# Side-chain changes in a minibinder against a DUF2069 protein

The target is a DUF2069 domain-containing protein from Aeromonadaceae, possibly a single domain of it. Its binding site is a largely hydrophobic helical surface, which an 82-residue minibinder meets mainly through the first of its three helices.

Target sequence: MTTALARKLALTGYLGLIAWVALWHGVLSPHPELGAGFMLTMWLPWLFIPMPGMLRGNPYTHAWAVFLIMPYFLHSLTLLWVDEGERWLALVELLLATTMFIGNSYYAKLRGRELGLSIRKKKKD

Starting binder: SLHYLKVHTIALAIPALLQIAFVYFMVDDDDEEAGEEADGLAEEAGEILEELIENDDLSEEELQYYQGRLLGIMHQSHHIFQ

Predicted starting complex, target first:
């Protein structure tokens, strides 16, 4: 895994996830009871928080953004299991989240090493 | 329903383990204390997942308890990273 490949995977997954969440809840399968607006507000704004750092290639941003992916793993895995007619939508979300997870993790580690940075804020005693 | 609650709890265990794996990946090789803490979290999460898969008789209260433990594990692993 090279730093360049890791960044491609990270941005593909990240930008893909933003687009997919917007398309899923806004167009393809808006929630019948809660509405498209509520679902977009619940899932979409969180993904824009890391965007400046993700686009600039900041390894610290790629690292902490991994924690933002976890709710999307929970959501996609749950839907894949319960068979509510949204299974293929959930599969795409899972694949994009996995791509971002791998890409962000490797990029944060490899690019952090290249720049001599400590990705974790806490220092050894 | 009980079936849905069980599925949701199992689906929570997986991202909990993924988050711990991320922390392992990012922890320096010489940070023995962080590595040992992550080992403990991974062991507990793995035991919870195994119990969820193997035990068909878990009650709603037991499943909610495991969800709380898994969320606590995720919080603790995030704290290791910080």
């Amino acid at each position: 895994m090279t730093t360049a490949l890791a960044r491609k995977l990270a941005l593909t997954g990240y930008l893909g996830l933003i687009a997919w969440v917007a398309l899923w809840h806004g167009v393809l399968s808006p929630h019948p009871e809660l509405g498209a607006g509520f679902m977009l507000t619940m899932w979409l704004p969180w993904l824009f928080i890391p965007m400046p750092g993700m686009l600039r290639g900041n390894p610290y941003t790629h690292a902490w953004a991994v924690f933002l992916i976890m709710p999307y793993f929970l959501h996609s895995l749950t839907l894949l299991w319960v068979d509510e007619g949204e299974r293929w939508l959930a599969l795409v979300e899972l694949l994009l989240a996995t791509t971002m997870f791998i890409g962000n993790s490797y990029y944060a580690k490899l690019r952090g090493r290249e720049l001599g940075l400590s990705i974790r804020k806490k220092k050894k005693d | 329903s009980l079936h849905y609650l069980k599925v949701h709890t199992i689906a929570l265990a997986i991202p909990a383990l993924l988050q711990i794996a991320f922390v392992y990946f990012m922890v320096d090789d010489d940070d023995e204390e962080a590595g040992e803490e992550a080992d403990g979290l991974a062991e507990e999460a793995g035991e919870i997942l195994e119990e969820l898969i193997e035990n068909d008789d878990l009650s709603e209260e037991e499943l909610q308890y495991y969800q709380g433990r898994l969320l606590g594990i995720m919080h603790q692993s995030h704290h290791i990273f910080q």

All structures and outcomes here come from computation, with nothing measured in an assay. Each variant mutates the binder and is compared with the reference, the best design so far.

## Q19F+F22Y

Could Q19F+F22Y strengthen binding to the target?

Prediction: No, it likely reduces binding sharply. In the reference, Q19 lies against target F67 and M70, while F22 nestles among target A63, V66, F67, F101 and S105. The variant cannot be placed reliably on the target. Both mutations enlarge helix 1 side chains, so crowding is plausible.

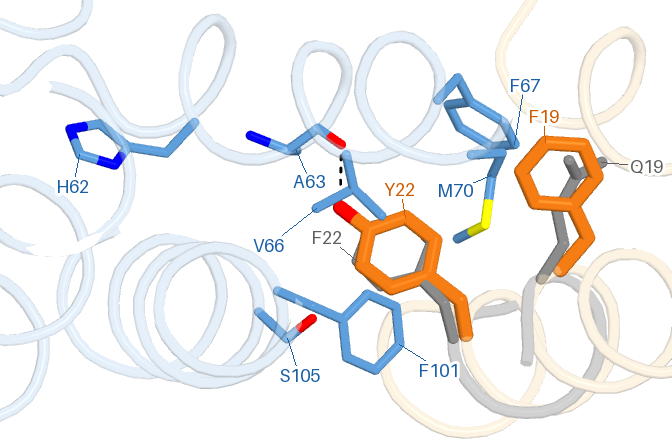
Q19F and F22Y near target A63, F67, M70 and F101, with old side chains gray, new ones orange and target residues blue. Only one of the repeated predictions is pictured each time, with dashes for its possible hydrogen bonds; the text goes by what most predictions agree on, which may be fewer bonds.

## G46A+E50K+Q64V

Would G46A+E50K+Q64V compromise the binder's hold?

Prediction: Unlikely; the hold probably tightens, and this becomes the reference. These positions in helices 2 and 3 make no lasting target contact before or after, although binder V7 gains one with target V82. Alanine suits a helix better than glycine, so a steadier fold is one possibility.

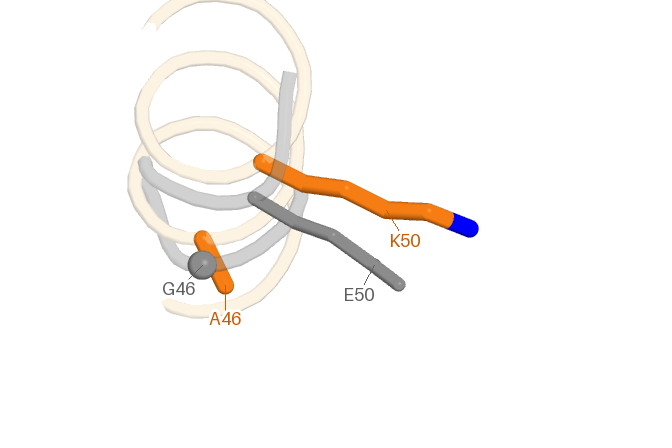
G46A and E50K, with no target residue near enough to draw.

## A11G+M26S

Would A11G+M26S be worth keeping for binding?

Prediction: No, binding declines steeply. A11 rests on target L77 and T78, whereas glycine only grazes L74 and L77. M26 reaches target A108, K109 and I119, and serine keeps none of these contacts. Lost nonpolar packing at either position could be responsible.

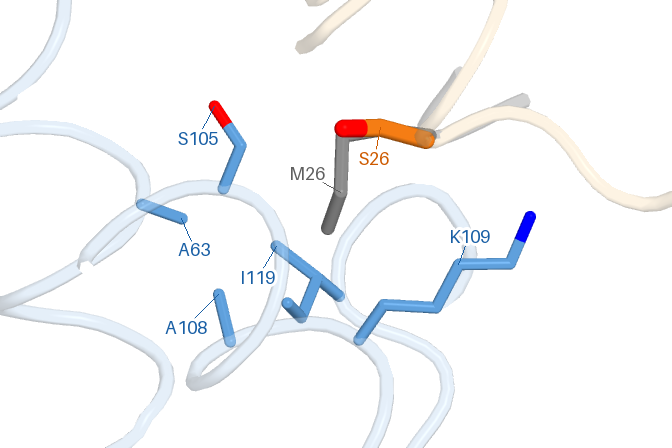
M26S beside target A108, K109 and I119.

## Y4I+F81L

Does Y4I+F81L make a stronger or weaker binder?

Prediction: Neither; it is comparable, so the reference stays. Isoleucine gives up Y4's contacts with target T78 and V82. F81 leans on target F67 and R120, which leucine merely brushes. These rings near the binder's two ends appear dispensable.

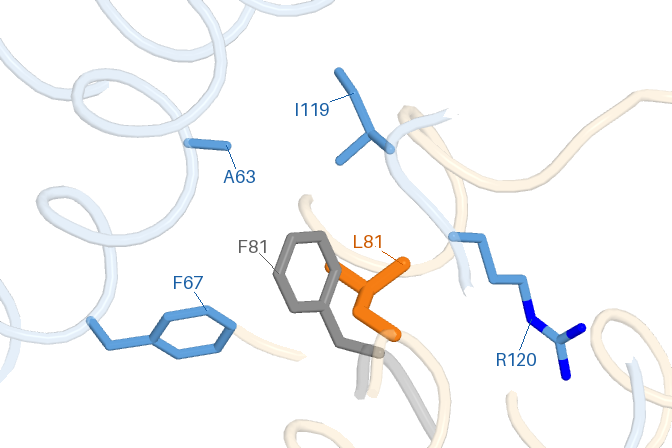
F81L near target F67, I119 and R120.

## A11W+H78I

Is A11W+H78I a good or bad idea for binding?

Prediction: A bad idea; binding drops heavily. Tryptophan at 11 keeps target L77 but trades T78 for W81. In helix 3, isoleucine touches target F67 just as H78 does. A large ring may fit poorly in alanine's space, though H78I could contribute.

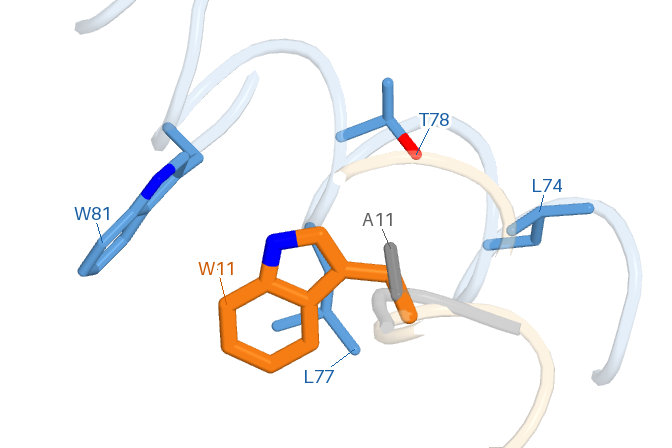
A11W among target L74, L77, T78 and W81.

## I14L+L18M+A34M

Could I14L+L18M+A34M boost binding?

Prediction: No, it likely weakens binding greatly. Position 14 still meets target L77, and position 18 still meets target F73 and F101. Methionine at 34, in helix 2, turns a glancing contact with target R120 into a fuller one. These contacts do not explain the decline.

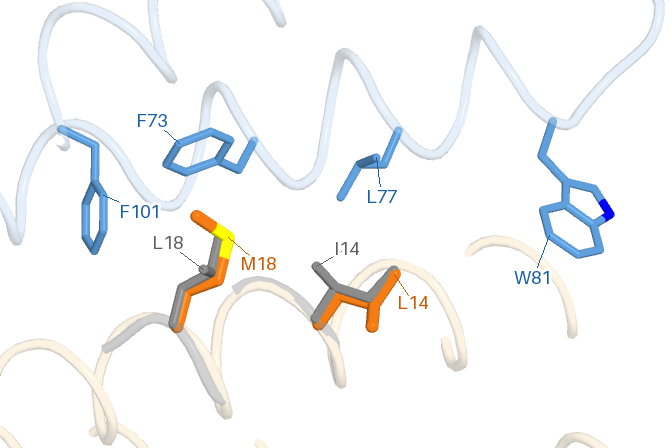
I14L and L18M facing target F73, L77 and F101.

## F22Y+H78F+I80L

Would F22Y+H78F+I80L loosen the binder's grip?

Prediction: Unlikely; the grip probably stays the same, as does the reference. Tyrosine keeps most of F22's packing and hydrogen-bonds to the backbone of target A63. Position 78 retains target F67, and position 80 its backbone hydrogen bond to target R120. Binder P15 and L18 lose target F73 and F101, respectively. Since tyrosine is tolerated here, Q19F becomes the likelier cause of the Q19F+F22Y result.

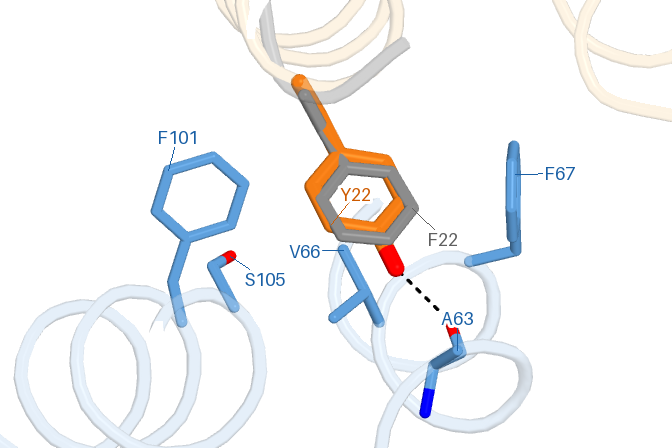
F22Y surrounded by target A63, V66, F67, F101 and S105.

## K6R+Y24D

Is K6R+Y24D worth adopting for binding purposes?

Prediction: Yes, binding improves, and this becomes the reference. Both positions lie in helix 1, without sustained target contact in either form. One keeps its positive charge and the other swaps a ring for an acid, but no direct contact accounts for the gain.

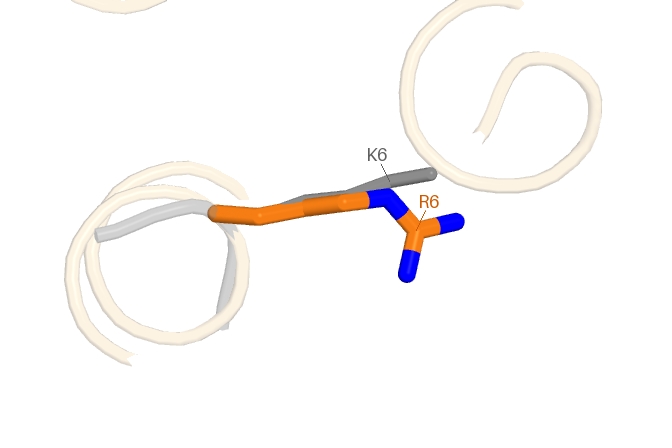
K6R, with no target residue close enough to appear.

## L18Y+Q82E

With L18Y+Q82E, is the binder stronger or weaker?

Prediction: Weaker. Tyrosine meets target F73 and F101, as L18 does. Terminal Q82 skims target K121, and glutamate skims both K121 and K122. A bulky ring with a polar hydroxyl may suit the two phenylalanines less than leucine, but the mutations are not tested separately.

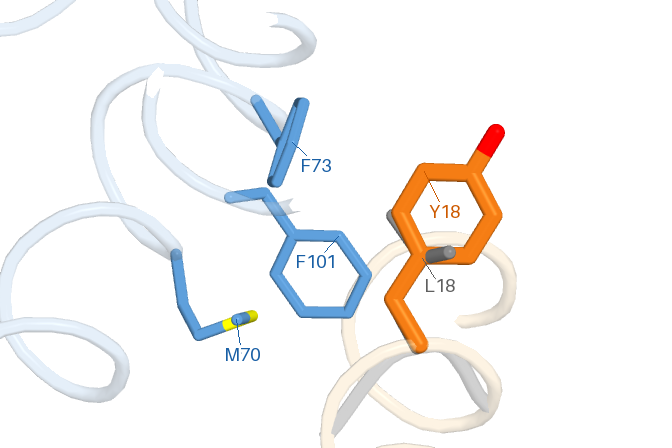
L18Y beside target M70, F73 and F101.

## M26S+A34F

For binding, is M26S+A34F a good move or a bad one?

Prediction: A bad one; binding falls a long way. Serine loses methionine's contacts with target A108 and K109 and only just reaches I119. Phenylalanine at 34 settles against target R120, which alanine hardly meets. A second large decline with M26S suggests that the long nonpolar side chain matters, although both variants with a bulkier residue at 34 also fare poorly.

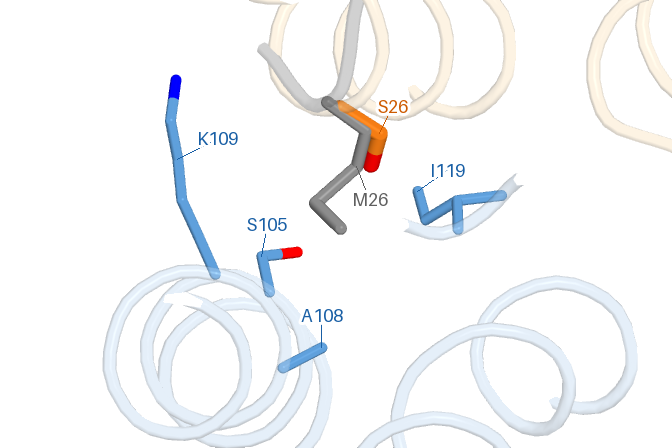
M26S near target S105, A108, K109 and I119.

## Q19R+D31G

Could Q19R+D31G improve binding?

Prediction: No, it likely cuts binding severely. The model finds no dependable arrangement of the complex. Arginine would bring a charge to Q19's place against nonpolar target F67 and M70, while glycine removes loop residue D31's salt bridge with target R120. Either could be costly.

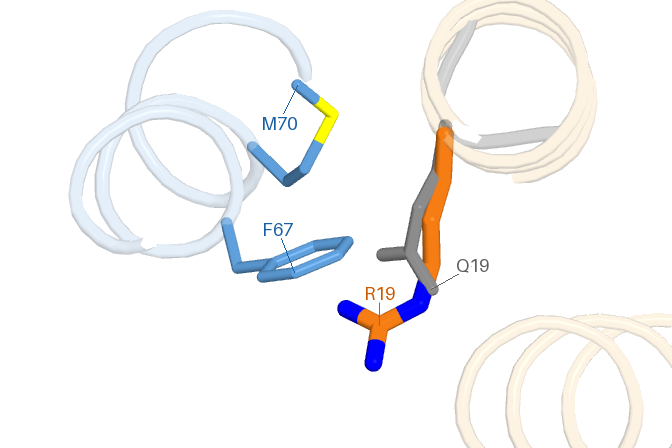
Q19R next to target F67 and M70.

## P15V+G35K

Would P15V+G35K undermine the hold on the target?

Prediction: Unlikely; the hold probably tightens, making this the reference. Valine keeps proline's contacts with target M70, F73 and L74, and position 35 stays clear of the interface. Nearby, binder I10 loses target W81, and A11 eases away from target L77 and T78. Valine restores a backbone NH that proline lacks, and lysine favors helices more than glycine, so steadier helices may explain the gain.

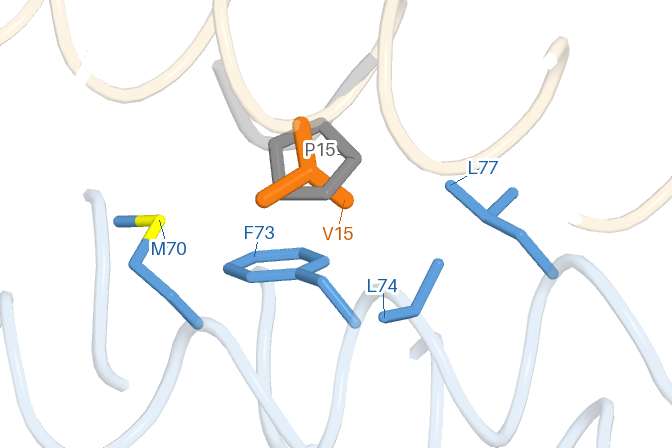
P15V against target M70, F73, L74 and L77.

## A11L+F22W+M26H

Does A11L+F22W+M26H earn a place in the binder?

Prediction: No, binding declines greatly. Leucine presses on target L77, T78 and W81, where A11 now makes only faint contact, and binder I14 loses target L77. Tryptophan fills F22's pocket and hydrogen-bonds to target S105. Histidine trades M26's contacts with target A108 and K109 for packing and a hydrogen bond at S105. The new bonds may not repay crowding or the loss of methionine.

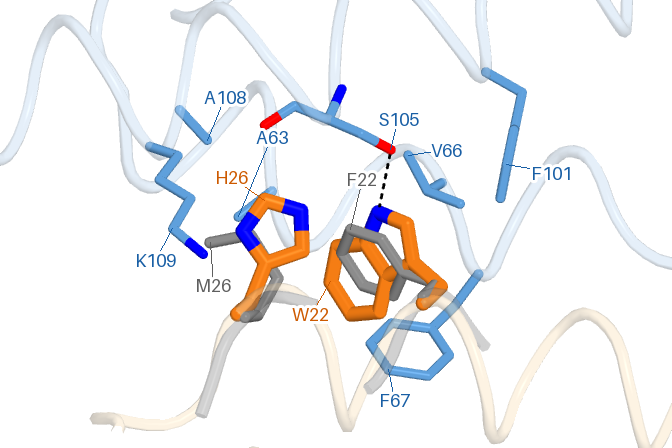
F22W and M26H near target F67, F101, S105, A108 and K109.

## I14A+F81M

Would you call the I14A+F81M binder stronger or weaker?

Prediction: Neither; it roughly matches the reference, which stays. Alanine gives up I14's contact with target L77. Methionine at 81 keeps target F67 and exchanges A63 for I119. Binder L18 gains target M70, and binder A34 and I80 gain target R120, perhaps offsetting the losses.

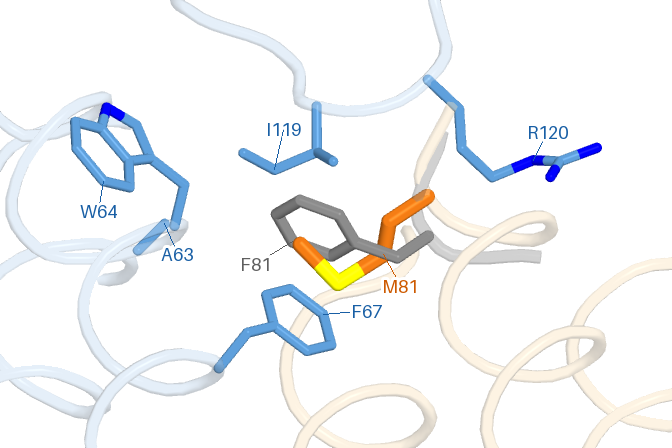
F81M near target A63, F67 and I119.

## Q67E+H78F

Is Q67E+H78F good or bad for binding?

Prediction: Neither, really; binding holds steady and the reference is unchanged. Binder position 67, in helix 3, has no lasting target contact either way. Phenylalanine at 78 lies on target F67 as histidine does, suggesting that either ring serves.

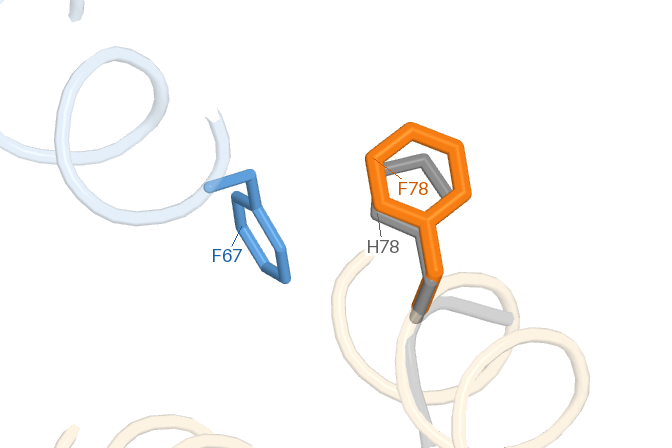
H78F alongside target F67.

## F22H+V23D+D28P

Could F22H+V23D+D28P enhance binding?

Prediction: No, it likely lowers binding substantially. Histidine stays in F22's pocket, adding hydrogen bonds to target S105 and the A63 backbone. Aspartate replaces valine against target F67. In the loop, D28 grazes target K124, whereas proline meets R120, and binder D29 gains a salt bridge with target K109. Placing polar groups against a nonpolar surface probably costs more than these bonds return.

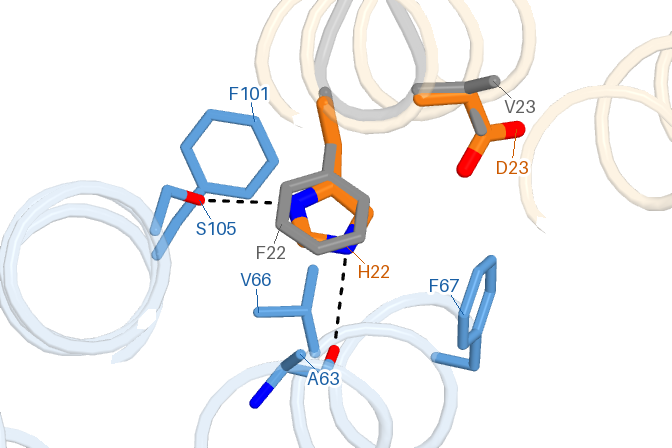
F22H and V23D by target A63, F67, F101 and S105.

## Y4N+F22W

Would Y4N+F22W weaken the binder's hold?

Prediction: Yes, likely by a wide margin. Asparagine keeps Y4's contact with target V82 but loses T78. Tryptophan again occupies F22's pocket and bonds to target S105, while binder V23, M26 and F81 lose target F67, K109 and A63, respectively. Given the earlier tolerance of Y4I, an oversized ring displacing its neighbors seems the likelier cause.

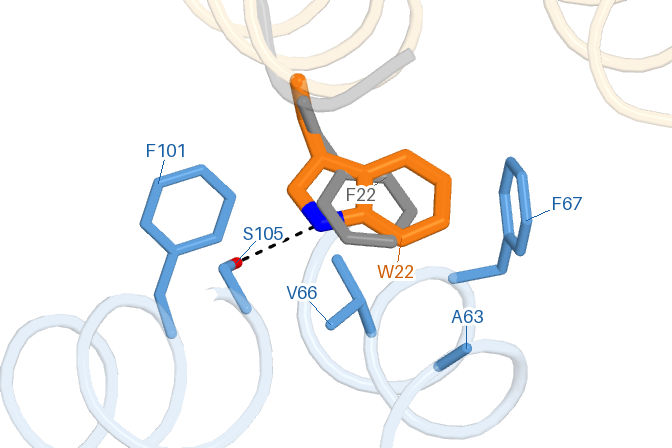
F22W among target A63, V66, F67, F101 and S105.

## L12S+L18I+V23I

Would binding gain anything from keeping L12S+L18I+V23I?

Prediction: Not especially; binding barely changes, so the reference stands. Serine retains only a trace of L12's contact with target L74. Isoleucine at 18 keeps target F73 and F101 and adds M70, while isoleucine at 23 stays on target F67. These two swaps preserve branched, nonpolar chemistry, which seems sufficient.

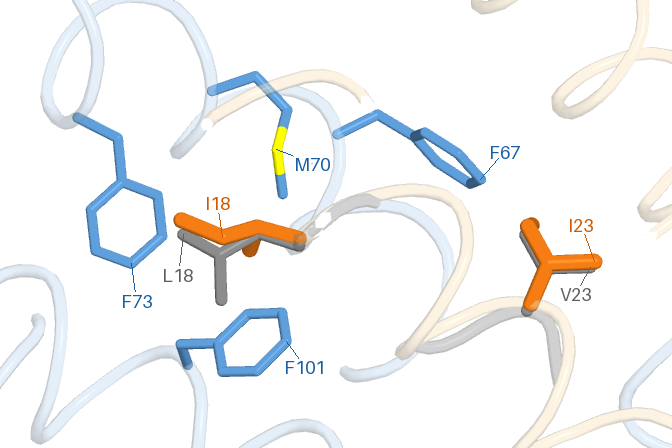
L18I and V23I facing target F67, M70, F73 and F101.

## Q19N+F22K

Does Q19N+F22K leave the binder stronger or weaker?

Prediction: Much weaker. Asparagine, shorter than glutamine, keeps target F67 but loses M70. Lysine enters F22's pocket and hydrogen-bonds to the backbone of target A63, but loses S105. Burying a charge in place of an aromatic ring is probably unfavorable, and the shorter reach at 19 may add to the cost.

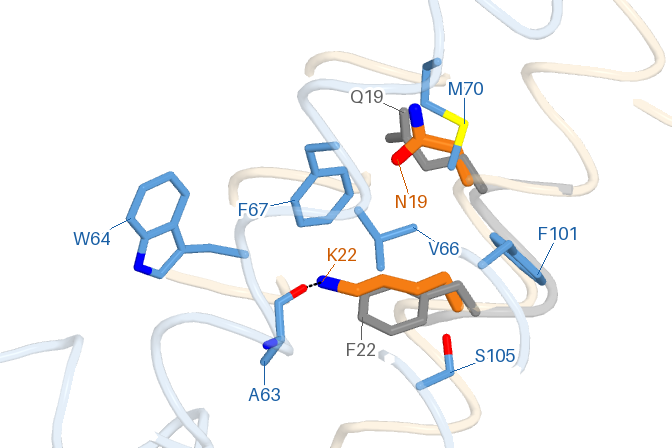
Q19N and F22K near target A63, F67, M70 and F101.

## The best design

The best design carries G46A+E50K+Q64V, K6R+Y24D and P15V+G35K, and is predicted to bind far better than the start, with a confidently modelled interface. Of these mutations, only P15V sits in steady contact with the target.

Final binder: SLHYLRVHTIALAIVALLQIAFVDFMVDDDDEEAKEEADGLAEEAAEILKELIENDDLSEEELVYYQGRLLGIMHQSHHIFQ

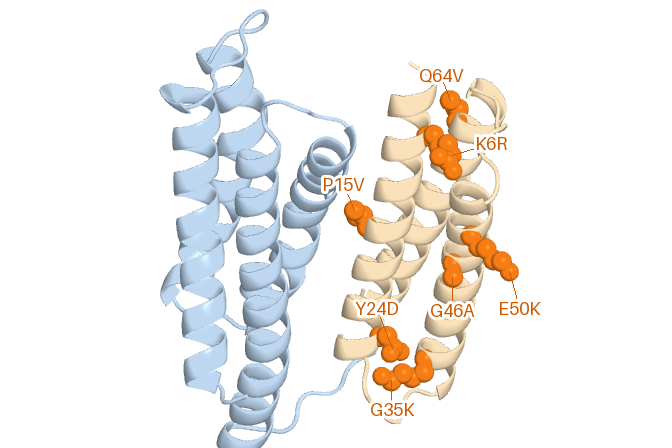
The whole final complex, with the target pale blue, the binder pale orange and side chains that differ from the start as orange spheres.

## What this target wants from a binder

The predictions favor a helix laid along the target's nonpolar surface, anchored by binder F22 among target A63, V66, F67, F101 and S105. Tyrosine can be tolerated there, but variants with tryptophan, histidine or lysine all fare far worse despite new hydrogen bonds. Around this anchor, they favor neutral Q19 against target F67 and M70, and long, nonpolar M26 against target A108 and K109. Binder F25 also meets this end of the site but is untested.

Branched nonpolar side chains suit binder positions 15, 18 and 23, which together cover target F67, M70, F73, L74 and F101. Position 11 appears best left as alanine. Positions 4, 12, 14, 78 and 81 each accept some substitution, while outside the interface, helix-friendly replacements for glycine accompany predicted gains.

The predictions argue against charges facing target F67, extra bulk at binder 11, 19 or 34, and shortening M26. Because every variant combines mutations, these preferences are inferences from the overall pattern.